The starting design is an 87-residue minibinder that rests helices 1 and 4 against a mostly helical surface of a carrier domain-containing protein from Actinomycetes. The target sequence may represent one domain of that protein.

Target: MANSLSRDRLRSDIAGILGEDPTTISDDENLIDRGLDSIRLLMLTTRWQNDGFDIGFLDLADEPTIAAWAELTR

Starting design: SEKEELSEKLGAGIVGFFQVIKDDDKELLKEVKELAKELKKEAKDERMIELAEKLEELAERYDPKEKEKAAKELDELAKELVDYYEN

Predicted structure:
């Protein structure tokens, strides 16, 4: 079903919540430093959980980068 | 705005509580409880007061032996906060 988020979906959703162009966000940069604050992070995890992805908040907090999150969803 | 500012604070409290669950950080749990109490005093909006009360109740009754239960209840509170923030 929805057991994985594609890297494209991750990038698009993160860029959308930050109000940025997806191409301007490096896969390795710290998303907290880009402005992904607590409420925006909860908005993303809630959205992904509602869409059926098995993503817990604790899984994302260790290394807040697109590259790290893509590894969790492979 | 006050809605935006208080939602950020409550969001930080929820994120902190997830970290409490992960690390069994008793000092951080105290900070989460204090944050919830301060939000209850600060908030004028009844919805925000209710959300802060729920965070406080979850934090005060937190049992390290029931982490899955706490995480599920906290997930539900997070959904309620996001709904409040977006509407």
């Amino acid at each position: 079903m929805a057991n994985s988020l594609s890297r494209d979906r991750l990038r698009s959703d993160i860029a959308g919540i930050l109000g940025e162009d997806p191409t301007t966000i490096s896969d390795d940069e710290n998303l907290i430093d880009r402005g992904l604050d607590s409420i925006r992070l909860l908005m993303l995890t809630t959205r992904w959980q509602n869409d059926g992805f098995d993503i817990g908040f604790l899984d994302l907090a260790d290394e807040p980068t697109i590259a790290a999150w893509a590894e969790l969803t492979r | 705005s006050e809605k935006e500012e208080l939602s950020e604070k409550l969001g930080a409290g929820i994120v902190g509580f997830f970290q409490v669950i992960k690390d069994d950080d008793k000092e951080l749990l105290k900070e989460v409880k204090e944050l919830a109490k301060e939000l209850k005093k600060e908030a004028k909006d009844e919805r925000m007061i209710e959300l802060a009360e729920k965070l406080e109740e979850l934090a005060e009754r937190y049992d390290p032996k029931e982490k899955e239960k706490a995480a599920k209840e906290l997930d539900e509170l997070a959904k309620e906060l996001v709904d409040y923030y977006e509407n």

All structures and binding effects described here are computed, not measured.

Binder I14, V15, A78 and V82 surround target L42, while binder Y85 lies against target I39 and M43. At one end of helix 1's contact face, binder E8 sits near the like-charged target D37. At the other, binder F18 meets target F57 and L58, and binder K22 forms a salt bridge with target D62.

## Candidate 1: G11->A

The binder bearing G11->A is predicted to outperform the starting design. The helix 1 glycine only grazes target S38 and L42, whereas alanine packs against target S38 and I39. Its methyl group probably fills a small gap and may also steady the helix. This candidate becomes the incumbent.

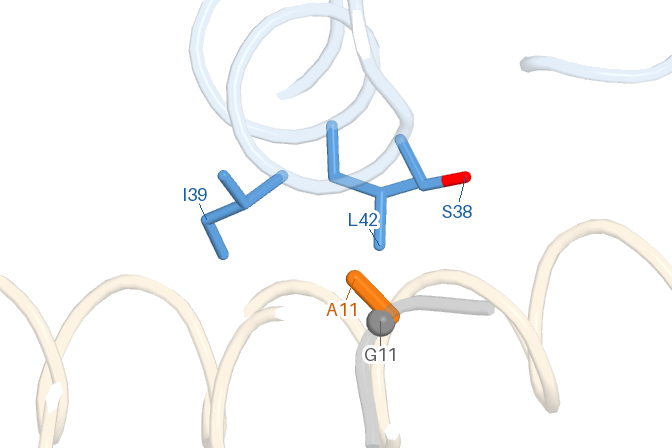
G11->A beside target S38, I39 and L42, with the old side chain gray, the new one orange and target residues blue. The close-ups each come from a single predicted structure, whose polar contacts are dashed; the discussion ignores those that don't recur across predictions.

## Candidate 2: I14->L

I14->L is a predicted loss for binding. Both side chains reach from helix 1 to target L42, so the contacts do not explain the difference. The binder keeps I14.

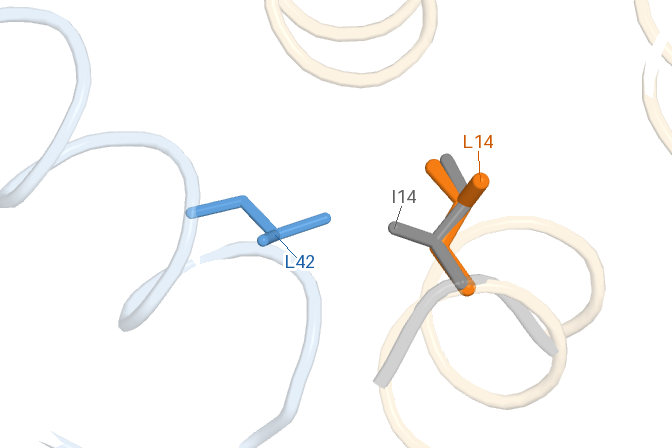
I14->L beside target L42.

## Candidate 3: V15->I, L39->I and D75->N

Here V15->I, L39->I and D75->N together raise predicted binding. On helix 1, binder I15 keeps valine's contacts with target S38 and L42 but loses F57. Binder position 39, on helix 2, has no stable target contact before or after. On helix 4, binder D75 only brushes the target, whereas N75 hydrogen-bonds to target Q49 and lies against F57.

Binder E8 also gains a hydrogen bond to target S38, and binder A11 and A78 gain packing with target L42 and F57, respectively. No substitution can be credited alone, and all three enter the incumbent.

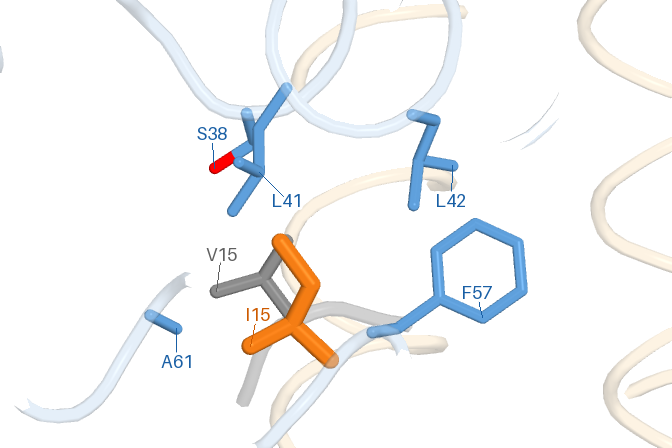
V15->I with target S38, L41, L42, F57 and A61.

## Candidate 4: E8->D

The binder bearing E8->D is predicted to perform like the incumbent. The shorter acid remains near target D37 and shifts some packing from target S38 to I39, while binder E4 gains a salt bridge to target R40. Both acids at position 8 hydrogen-bond to the backbone of target S38 and I39, which may explain the tie. Binder E8 stays.

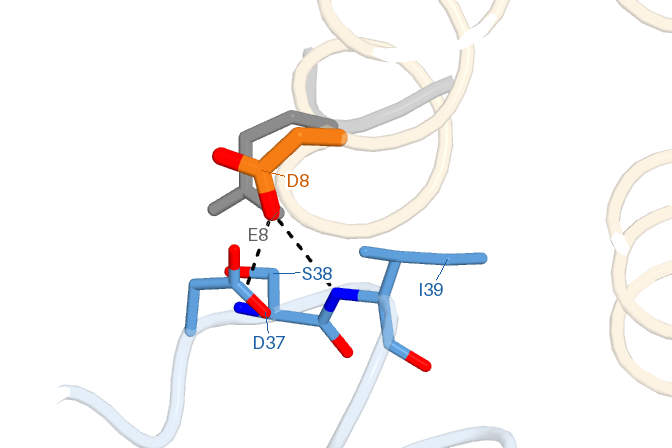
E8->D with target D37, S38 and I39.

## Candidate 5: A11->L

A11->L counts as a large loss for predicted binding. Alanine fits against target S38, I39 and L42, but the leucine variant cannot be placed reliably on the target, so its contacts are unknown. The space plausibly admits a methyl group and little more. Binder A11 is retained.

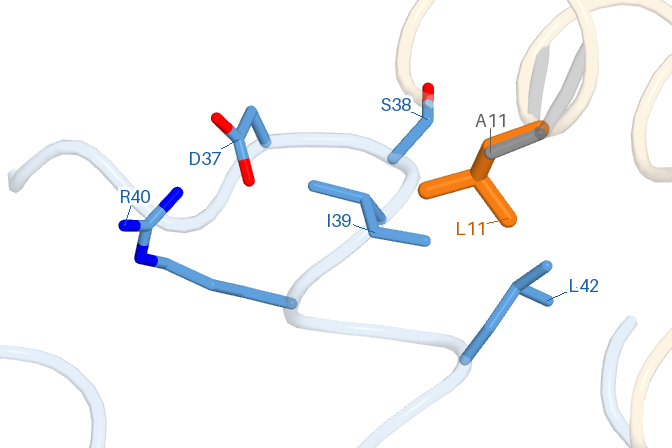
The A11->L variant laid onto the earlier design's pose, with target D37, S38, I39, R40 and L42.

## Candidate 6: E8->I, Q19->M and A78->T

Here E8->I, Q19->M and A78->T sharply lower modelled binding. Binder I8 removes the charge opposition with target D37 and has a backbone hydrogen bond to target S38, but its side chain cannot hydrogen-bond. Binder M19, like the glutamine, skims target L58. On helix 4, T78 keeps target L42 but loses F57, and binder N75 loses target Q49 and F57. The effects cannot be separated, and the incumbent stands.

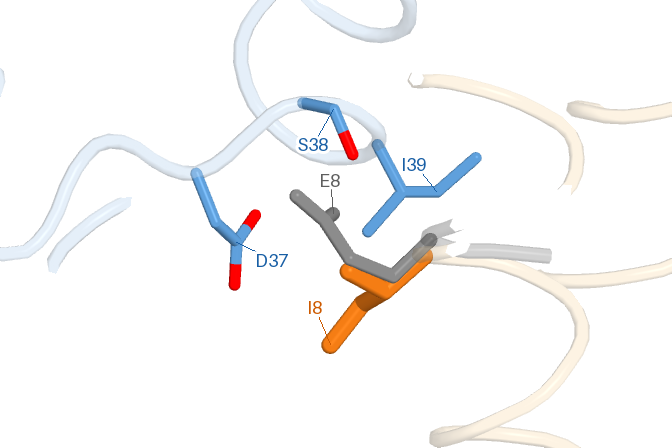
E8->I with target D37, S38 and I39.

## Candidate 7: F18->K

The binder bearing F18->K is predicted to fall far short of the incumbent. Lysine retains the ring's contact with target F57 but not L58, and binder N75 again loses target Q49 and F57. A charge may be poorly tolerated beside this hydrophobic pair. The substitution is dropped.

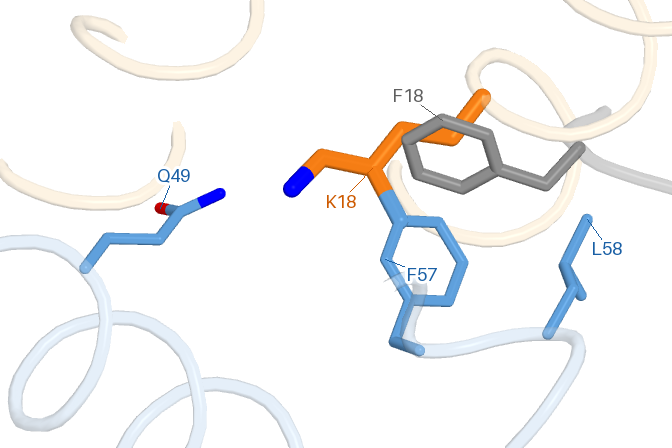
F18->K with target Q49, F57 and L58.

## Candidate 8: E86->Q

E86->Q rates as neutral for predicted binding. Acid and amide both rest against target M43 from the end of helix 4, suggesting that the charge matters little. The incumbent is unchanged.

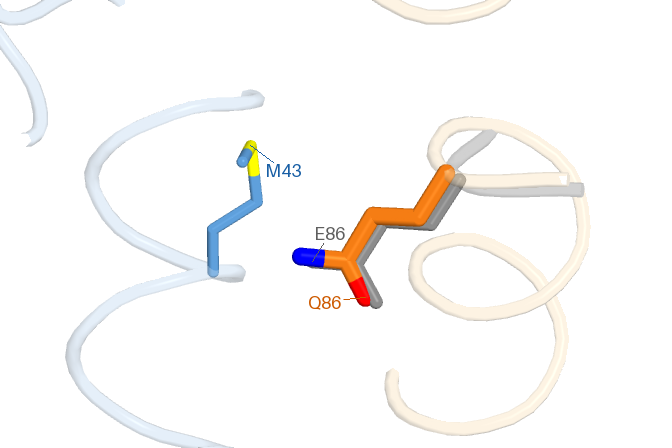
E86->Q beside target M43.

## Candidate 9: E8->R, I15->Y and F18->W

Here E8->R, I15->Y and F18->W greatly reduce computed binding. Binder R8 forms a salt bridge with target D37, but approaches the like-charged target R40 and gives up the hydrogen bond to the backbone of target I39. Binder Y15 adds target L41 and F57, binder W18 adds target L42, and binder N75 loses its hydrogen bond to target Q49. The combined bulk may disturb the fit despite the added contacts. None of the three is kept.

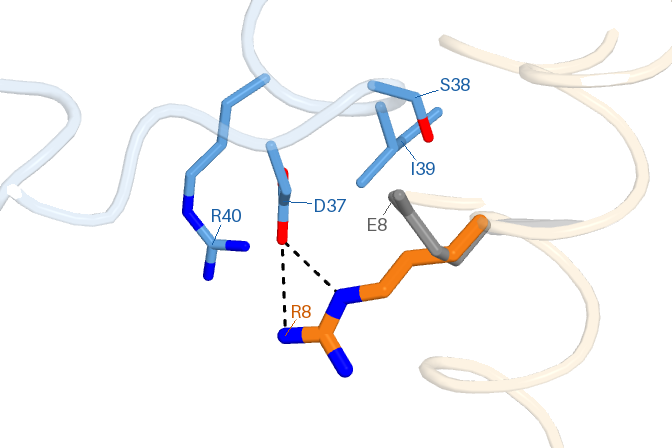
E8->R with target D37, S38, I39 and R40.

## Candidate 10: E4->D

The binder bearing E4->D is expected to match the incumbent. Neither acid, early in helix 1, makes a lasting target contact in these two designs, consistent with the lack of effect. Binder E4 remains.

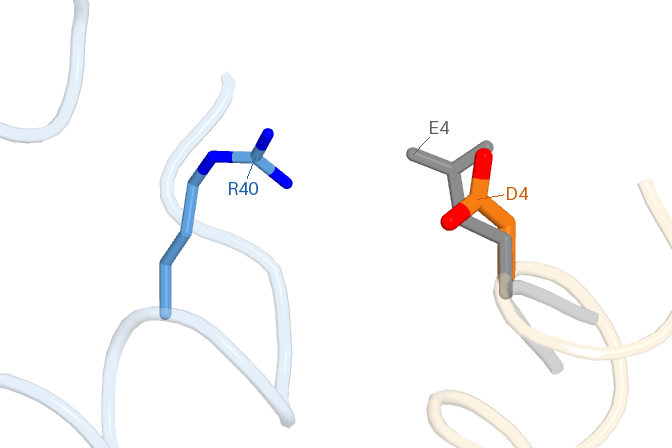
E4->D with target R40.

## Candidate 11: V82->L

V82->L is a setback for predicted binding. Valine on helix 4 contacts target L42 and M43, and leucine keeps both while also reaching target T46. The contacts alone do not account for the loss, though the longer side chain may crowd the interface. Binder V82 stays.

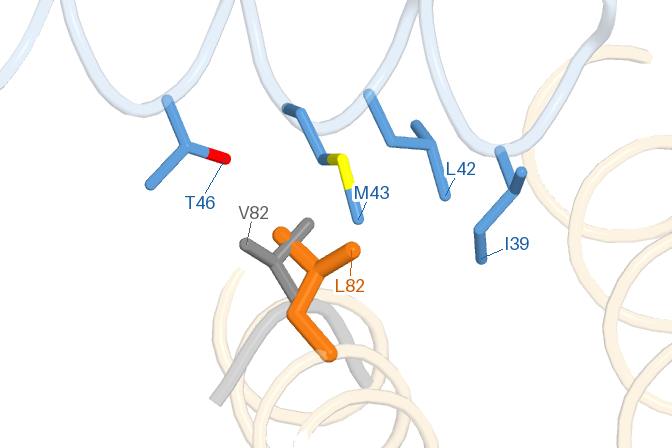
V82->L with target I39, L42, M43 and T46.

## Candidate 12: E86->M

Here E86->M keeps predicted binding steady. Methionine lies against target M43 as glutamate does, so a more hydrophobic side chain appears to offer nothing extra. It is not carried forward.

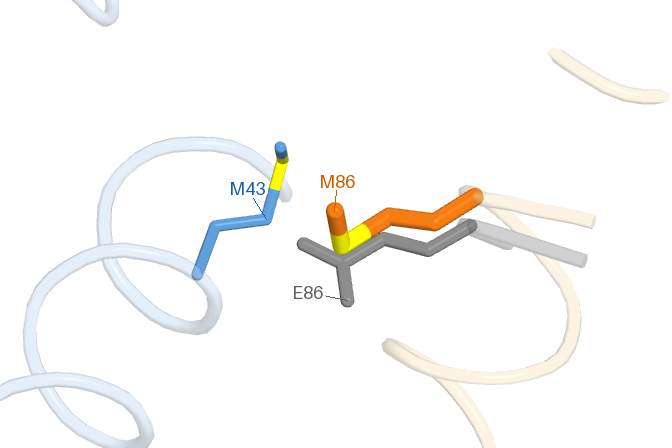
E86->M beside target M43.

## Candidate 13: Y85->M

The binder bearing Y85->M is predicted to underperform the incumbent by a wide margin. Tyrosine on helix 4 spans target I39 and M43, whereas methionine reaches only I39. Binder E8 also loses its packing with target D37 and its hydrogen bonds to target S38, suggesting that the ring helps seat helix 1 as well. Binder Y85 is retained.

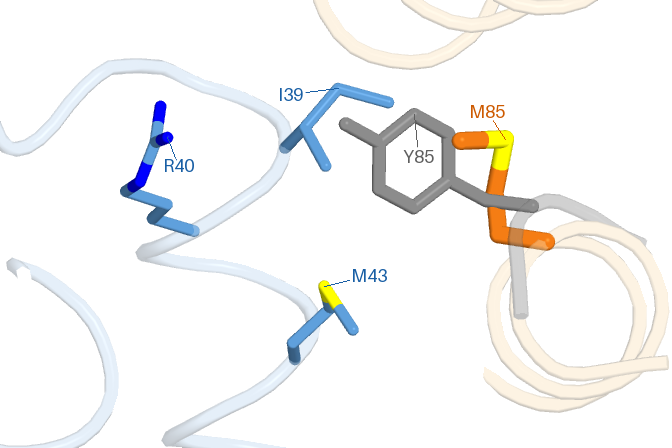
Y85->M with target I39, R40 and M43.

## Candidate 14: E86->D

E86->D is neutral for modelled binding. The shorter acid all but loses glutamate's contact with target M43, which suggests that this contact is dispensable. The incumbent stands.

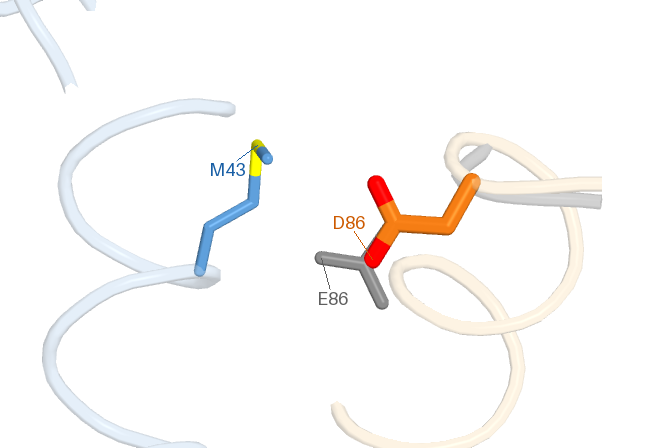
E86->D with target M43.

## Candidate 15: F18->S

Here F18->S raises predicted binding. Serine still contacts target F57 and L58, and binder I14 gains contact with F57 as binder N75 loses it. Unlike lysine, serine is small and uncharged, and it leaves the hydrogen bond from binder N75 to target Q49 intact. Removing the ring may let helix 1 settle more closely. This candidate becomes the incumbent.

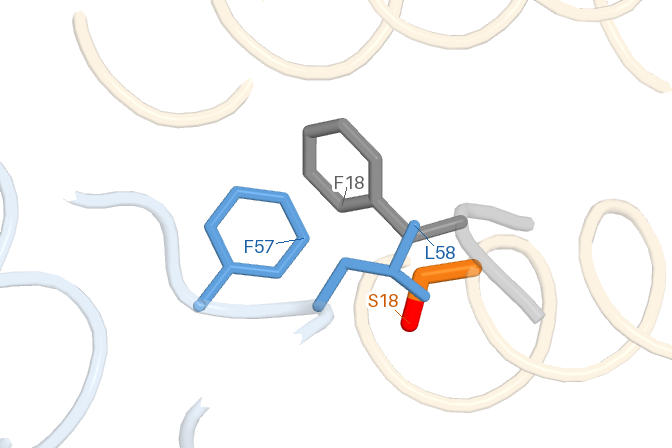
F18->S with target F57 and L58.

## Candidate 16: Q19->R

The binder bearing Q19->R is predicted to perform on a par with the incumbent. Glutamine on helix 1 scarcely reaches target L58, while arginine forms a salt bridge with target D62. The bridge may add little because binder K22 already pairs with that acid. Binder Q19 is kept.

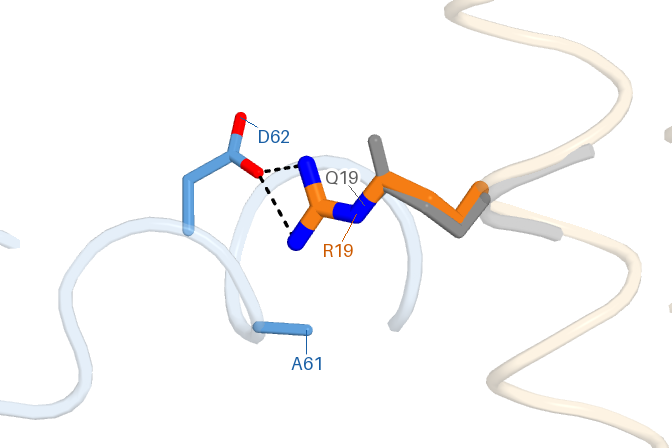
Q19->R with target A61 and D62.

## Final design and target preferences

The best design is candidate 15, which carries G11->A, V15->I, F18->S, L39->I and D75->N. It is predicted to bind far better than the starting design, and its interface is modelled with confidence.

Final design: SEKEELSEKLAAGIIGFSQVIKDDDKELLKEVKELAKEIKKEAKDERMIELAEKLEELAERYDPKEKEKAAKELNELAKELVDYYEN

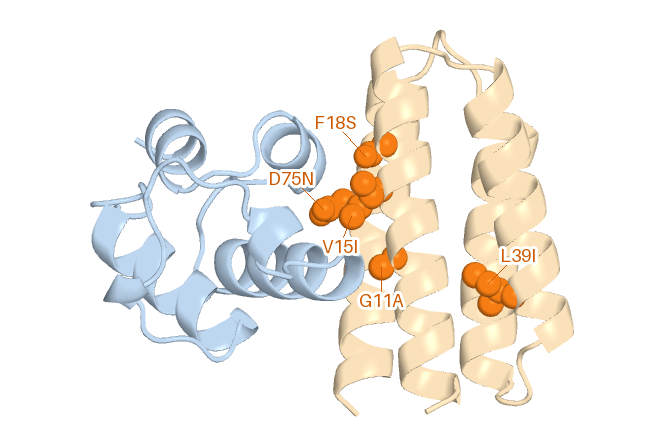
The final complex, with the target pale blue, the binder pale orange and side chains that differ from the start as orange spheres.

The predictions favor a close hydrophobic fit around target I39, L42, M43 and F57, supplied by binder helices 1 and 4. In the binder, they prefer alanine to glycine or leucine at 11, isoleucine to leucine at 14, valine to leucine at 82, and tyrosine to methionine at 85. At 18, small, neutral serine is preferred to phenylalanine and especially to lysine. Binder I15, A78 and L81 extend the hydrophobic face, although none is tested alone.

Around that face, the favored design has an acid at binder position 8 bonding to the backbone of target S38 and I39, binder N75 bonding to target Q49, and binder K22 pairing with target D62. The separate value of each is not established. Binder positions 4, 19 and 86 tolerate the single substitutions tried. The predictions argue against extra bulk at 11 or 82, a positive charge at 18 and loss of the ring at 85, and they do not reliably reward added contacts or salt bridges.